Q: What is the starting design, and how does it sit on its target?

A: It is an 84-residue minibinder against a PTS EIIB type-2 domain-containing protein from Chloroflexota.

Target: MKIAAICGMGLGSGLLVKMGVERVLKRNGIDEREFSVEVGDISTAKSLWPDLFVTSTEFGPRLKESQDIPVIEVHNLFDEKEIEAALVPVFKELLAKKNK

Starting binder: SPELSDREIEAVARVLSDGYADVQSGARSYESVRREQLRVLGRYRFSRETQRYFNALKRARSSRELMRAIMAFQMHLERLLRAR

Structure prediction before any mutation:
């Protein structure tokens, strides 16, 4: 499953967000082969064709209005505890559906 | 001069990211994270520009300062990847 992390340009590191999402999923028992994480900005978001978006509350509403792929919103993309709480239940649900 | 390979950039970014998370969560002191990062990352041969970001880790004297230095270094690594 492909996750697209949508960041504001110039607000911080996309690599840090990507690796934080990867670390959250791995420590929750999800095999690395089950996911990939890509980073993009709002202007290129839909061209990534992910199974799931993760973004801030700044961009979340625009993504939800413009397409049907699920969107996880957090206040701070650099906060792994917040990402874990919002992302992991949804990811596990989607993964279970894919594997059925 | 030769700069880091893509694989080396990813390895450096992983060390930086793990340290950022540990300082942010309070799992480790910033001094312990800084010392480990300097030891592990000191093995790489950085360009002059990249070396400046490595040196900022050395100068950090608080959790906030180290996290800012890590963020700046990660952003620099992203620029290196985009230039390829």
């Amino acid at each position: 499953m492909k996750i697209a992390a949508i960041c504001g340009m110039g607000l911080g590191s996309g690599l840090l967000v990507k690796m934080g999402v990867e670390r959250v999923l791995k420590r929750n028992g999800i095999d690395e082969r089950e996911f990939s994480v890509e980073v993009g900005d709002i202007s290129t978001a839909k061209s990534l064709w992910p199974d799931l978006f993760v973004t801030s509350t700044e961009f979340g509403p625009r993504l939800k209005e413009s397409q049907d792929i699920p969107v996880i919103e957090v206040h701070n993309l650099f906060d792994e505890k917040e990402i874990e709480a919002a992302l992991v239940p949804v990811f596990k649900e989607l993964l279970a559906k894919k594997n059925k | 001069s030769p700069e880091l390979s893509d694989r080396e950039i990813e390895a450096v970014a992983r060390v930086l990211s793990d340290g950022y998370a540990d300082v942010q969560s309070g799992a480790r002191s910033y001094e312990s994270v800084r010392r480990e990062q300097l030891r592990v990352l000191g093995r790489y041969r950085f360009s002059r520009e990249t070396q400046r970001y490595f040196n900022a880790l050395k100068r950090a004297r608080s959790s906030r300062e180290l996290m800012r230095a890590i963020m700046a270094f990660q952003m620099h690594l992203e620029r290196l990847l985009r230039a390829r």

Every structure and outcome here comes from prediction, with nothing measured in an assay. The binder's helix 1 lies against the target's L16, M19, E22, R23 and F78. Its helix 4 covers the target's G12 and S13 loop and the helix beginning at G14.

Q: The first round changes the binder's Q74, which grazes the target's S13, L15, L16 and M19. What does Q74V do?

A: It is predicted to strengthen binding and becomes the incumbent, the design that further substitutions build on. V74 packs against the target's S13, L15 and L16, though the binder's E78 slips off G14. A compact nonpolar side chain probably suits these leucines better than an amide.

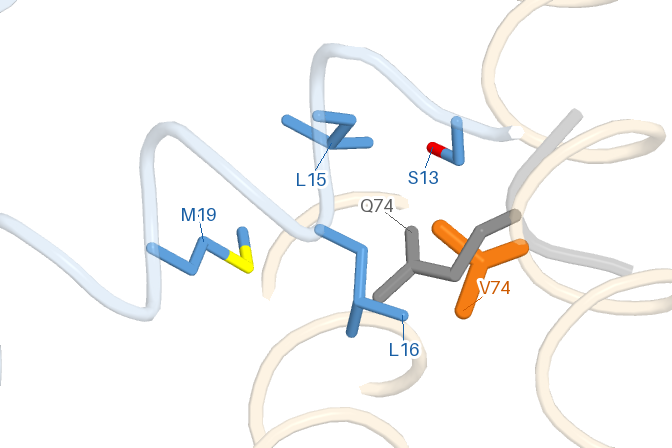
Q74V beside the target's S13, L15, L16 and M19, with the old side chain gray, the new one orange and target residues blue. Dashes in these pictures mark polar contacts in a single prediction; the text follows the consensus of the predictions, so the two can differ.

Q: Next come D18G and E78L. D18 forms a salt bridge with the target's R23, while E78 touches its L15 and hydrogen-bonds to that backbone.

A: The pair is computed to be strongly unfavorable. G18 hardly reaches R23, and L78 rests on the target's L11 instead. Both carboxylate interactions are gone, and either loss could be responsible.

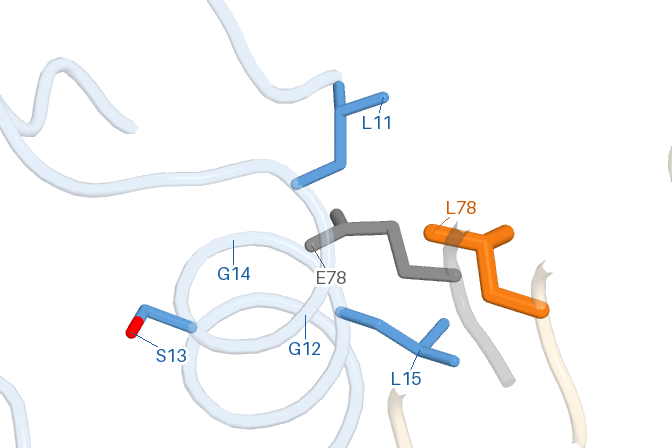
E78L with the target's L11 through L15.

Q: What about A13F with D18Y? A13 rests on the target's M19, and D18 pairs with its R23.

A: Predicted binding weakens sharply, and no reliable pose emerges. A ring may crowd M19, and tyrosine cannot form the salt bridge, but the effects are inseparable here.

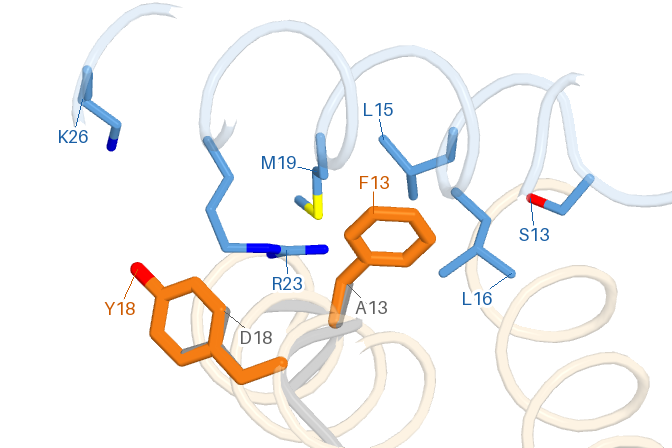
A13F and D18Y overlaid on the earlier pose, near the target's M19 and R23.

Q: And D18L with E78V, replacing the acids that meet the target's R23 and L15 backbone?

A: This is computed to be highly unfavorable, leaving the binder's placement uncertain. Nonpolar side chains can supply neither the charge nor the hydrogen bond, which plausibly explains it.

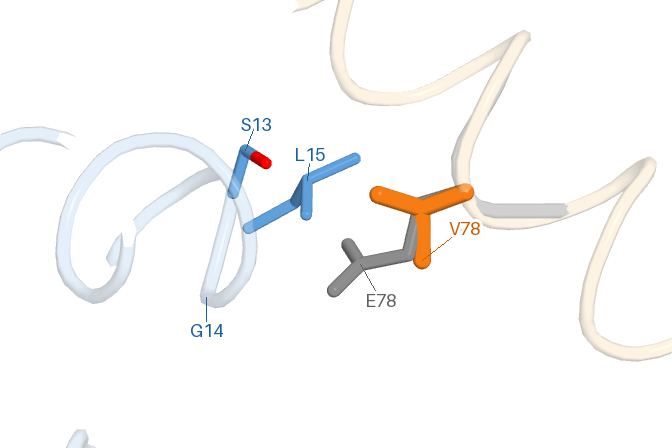
E78V overlaid on the earlier pose, near the target's S13, G14 and L15.

Q: The binder's S17 touches the target's M19 and hydrogen-bonds with its R23. How does S17E fare?

A: Alone, it is predicted to weaken binding greatly, with no dependable pose. An acid near arginine looks attractive, but this spot may have room only for a small residue.

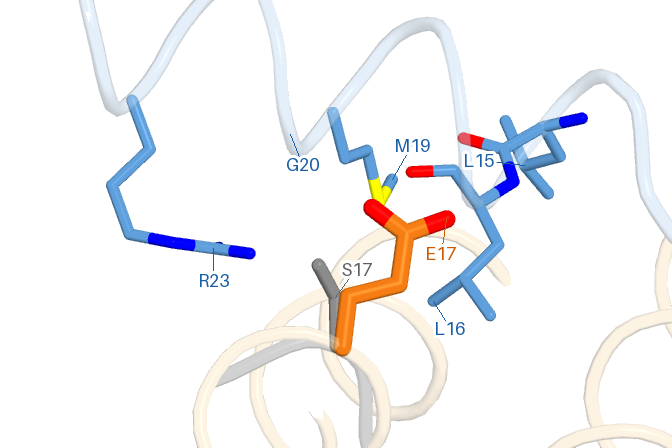
S17E overlaid on the earlier pose, near the target's M19, G20 and R23.

Q: What happens with D6S, I9L, S29D and L80I, at binder positions without steady target contact?

A: The set is computed to be favorable, and all four join V74 in the incumbent. The new residues make no steady contact either, so the interface does not explain the gain.

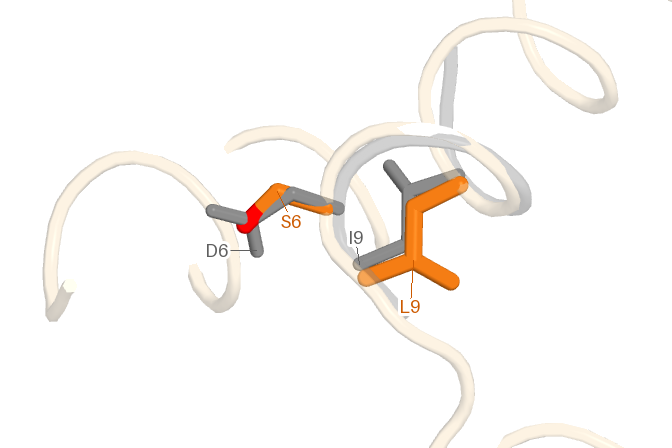
D6S and I9L, with no target residue close enough to draw.

Q: Now R14K, M71K, E78W and L81V. R14 meets the target's M19 and E22, and M71 its G12, S13, L16 and F78. E78 hydrogen-bonds to the target's S13 and the G14 and L15 backbone, while L81 grazes L15.

A: Binding is predicted to weaken severely, and the complex has no trustworthy arrangement. Putting a charge on a largely nonpolar patch and removing E78's hydrogen bonds are both plausible causes.

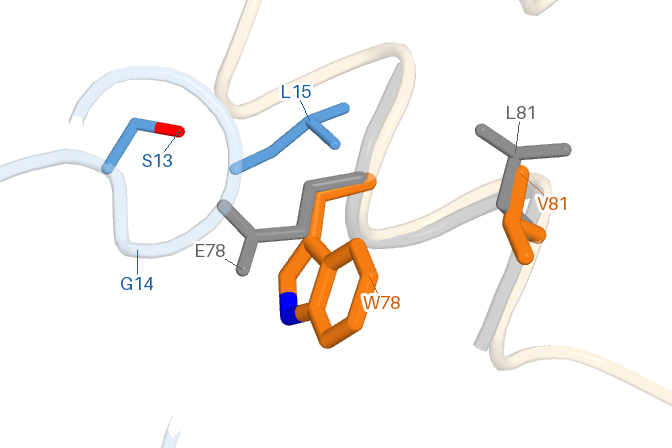
E78W and L81V overlaid on the earlier pose, near the target's S13, G14 and L15.

Q: How about A13L and E78Q, changing the alanine on the target's M19 and the glutamate bonded to its S13, G14 and L15?

A: They are computed to be very unfavorable. L13 only skims the target's L15 and M19, and Q78 touches L15 without the hydrogen bonds. The binder's M71 also loses the target's F78. Bulk at 13 or lost charge at 78 may displace the binder.

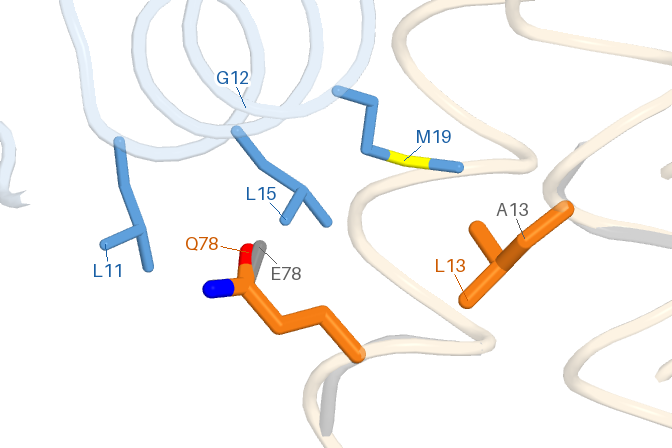
E78Q and A13L near the target's L11, G12, L15 and M19, with the old binder overlaid on the new pose.

Q: E78D keeps the charge facing the target's S13, G14 and L15. What is the outcome?

A: It is predicted to weaken binding, though less drastically. D78 still touches L15 but makes none of the hydrogen bonds. The start of a helix exposes backbone NH groups that welcome a carboxylate, and aspartate is probably too short to reach them.

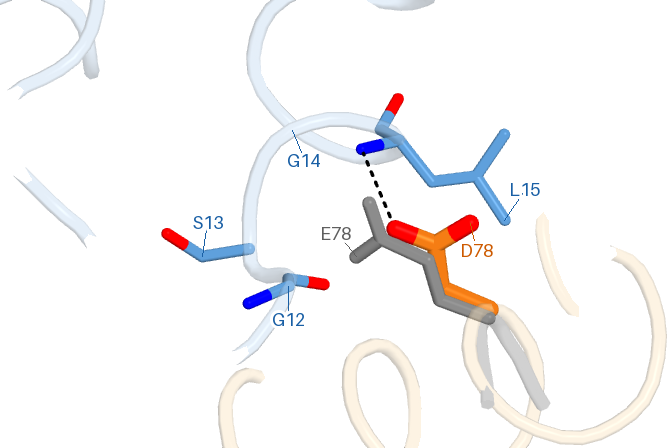
E78D with the target's G12 through L15.

Q: The next round has A21E, V74P, M75F and L81A. A21 lightly touches the target's R23 and E80, V74 sits on its L15 and L16, M75 covers its G12 and S13, and L81 grazes its L15.

A: The combination is computed to be strongly unfavorable and yields no convincing pose. Proline could distort helix 4, although nothing isolates it from the other substitutions.

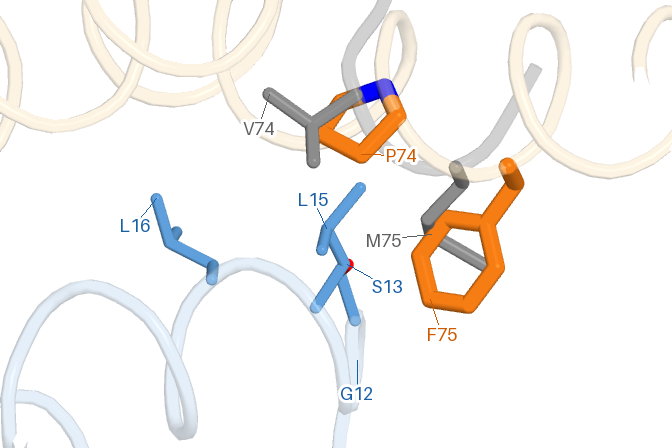
V74P and M75F overlaid on the earlier pose, near the target's G12, S13, L15 and L16.

Q: Neither H76 nor A83 in the binder has a steady target contact. What of H76Y with A83R?

A: Predicted binding is essentially unchanged, so the incumbent stays. Neither new residue engages the target.

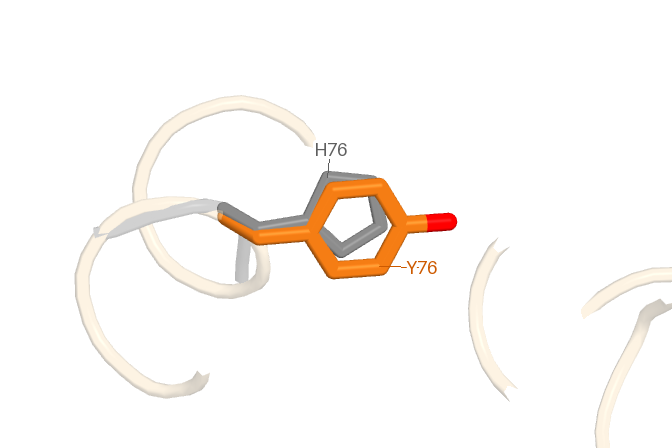
H76Y, with no target residue close enough to draw.

Q: What does A13E do on its own, where alanine rests on the target's M19?

A: It is predicted to weaken binding by a wide margin, leaving the pose unresolved. A long, charged side chain probably fits poorly against this nonpolar surface.

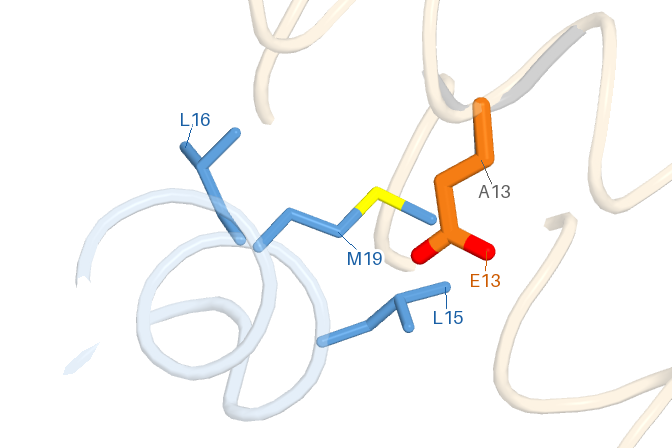
A13E overlaid on the earlier pose, near the target's L15, L16 and M19.

Q: And A13I with L81W? A13 touches the target's M19, and L81 skims its L15.

A: These are computed to be highly unfavorable. I13 packs on the target's L15 and M19, but the binder's V74 loses L15, and W81 finds no steady partner. Every larger residue at 13 so far accompanies a loss, which suggests limited space.

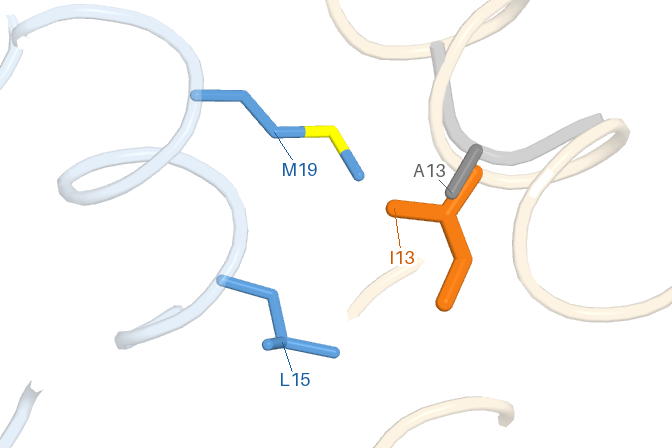
A13I with the target's L15 and M19.

Q: Consider R14I, S17A, Q24R and E78K. R14 meets the target's M19 and E22, S17 its M19 and R23, Q24 faintly its N76 and F78, and E78 its S13, G14 and L15.

A: A large weakening of binding is predicted, without a credible pose. The set removes a salt bridge and puts positive charge at the start of the target's helix; either could be costly.

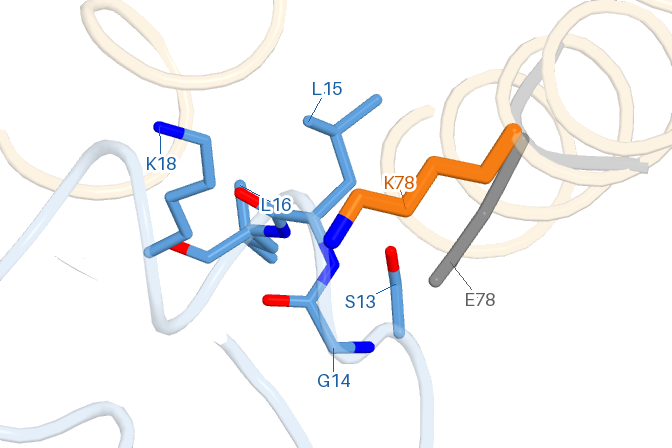
E78K overlaid on the earlier pose, near the target's S13, G14, L15 and K18.

Q: What about E10D, R14H, Y20K and L81M? E10 grazes the target's M19, R14 touches M19 and pairs with E22, Y20 lies on its L16, and L81 skims its L15.

A: Together they are computed to be very unfavorable. D10 has no steady contact, while H14 keeps M19, K20 keeps L16 and M81 still skims L15. The lost salt bridge to E22 may matter, as may replacing a ring with a charge beside leucine.

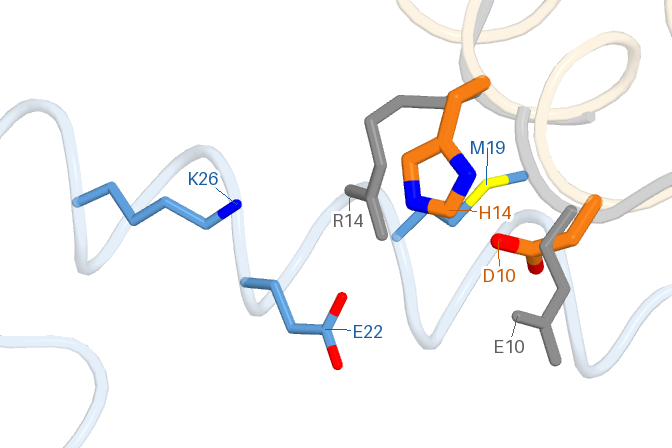
R14H and E10D with the target's M19, E22 and K26.

Q: Next are A13S and A21F. A13 rests on the target's M19, and A21 only brushes its R23 and E80.

A: The pair is predicted to strengthen binding, and both enter the incumbent. The binder's S13 stays small and keeps M19, while F21 packs against the target's L16, G20, R23, F78 and E80. The binder's D22 gains a salt bridge to R23 and its Q24 bonds to the E80 backbone, though S17 loses its hydrogen bonds to R23. The ring plausibly fills an empty hollow, but neither substitution appears alone.

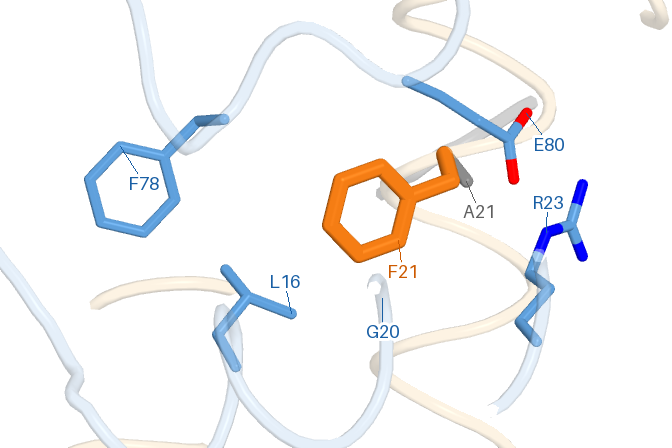
A21F with the target's L16, G20, R23, F78 and E80.

Q: How do E10D, R14Q, S17K and F21Y fare? E10, R14 and S17 all touch the target's M19, R14 also pairs with its E22, and F21 lies among its L16, G20, R23, F78 and E80.

A: They are computed to be strongly unfavorable, with no reliable placement. The lost salt bridge, a lysine near the target's R23 and an added hydroxyl in the hollow are all possible causes.

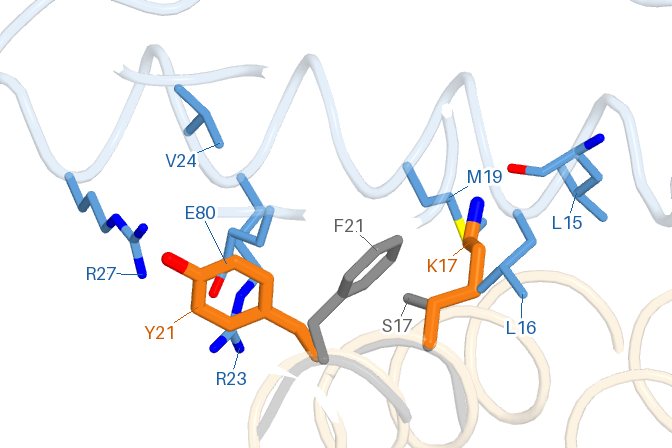
F21Y and S17K overlaid on the earlier pose, near the target's L16, M19, R23 and E80.

Q: Which design is best overall?

A: The one carrying D6S, I9L, A13S, A21F, S29D, Q74V and L80I. Its interface is confidently modelled, and it is predicted to bind far more strongly than the starting design.

Final binder: SPELSSRELEAVSRVLSDGYFDVQSGARDYESVRREQLRVLGRYRFSRETQRYFNALKRARSSRELMRAIMAFVMHLERILRAR

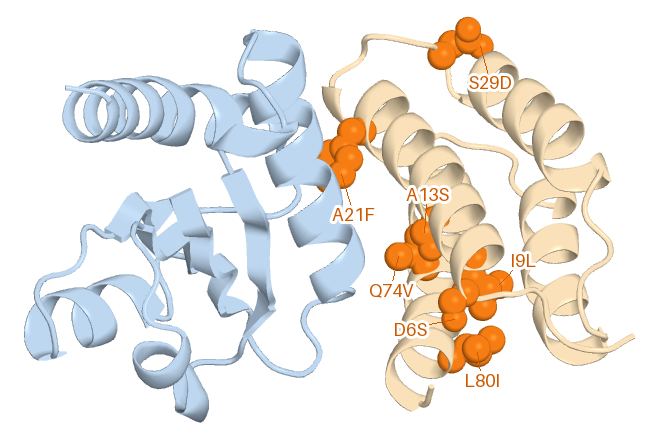
The final complex, with the target pale blue, the binder pale orange and side chains that differ from the start as orange spheres.

Q: What does this target want from a binder?

A: On helix 4, the predictions favor glutamate at 78, with the charge and reach to hydrogen-bond where the target's helix begins. They favor valine at 74 against the target's L15 and L16, and the best design keeps methionines at 71 and 75 over its G12 and S13.

On helix 1, they favor small residues at 13 and 17 against the target's M19, and phenylalanine at 21 between its L16, R23 and F78. The binder's Y20 covers the target's L16, R14 pairs with its E22, and D18 and D22 pair with its R23. Support for these, for F21 and for the methionines comes only from modelled contacts and combined substitutions.

The predictions argue against bulk or charge at 13 and 17, against shortening or replacing E78 and, less certainly, against breaking the salt bridges or putting proline in helix 4.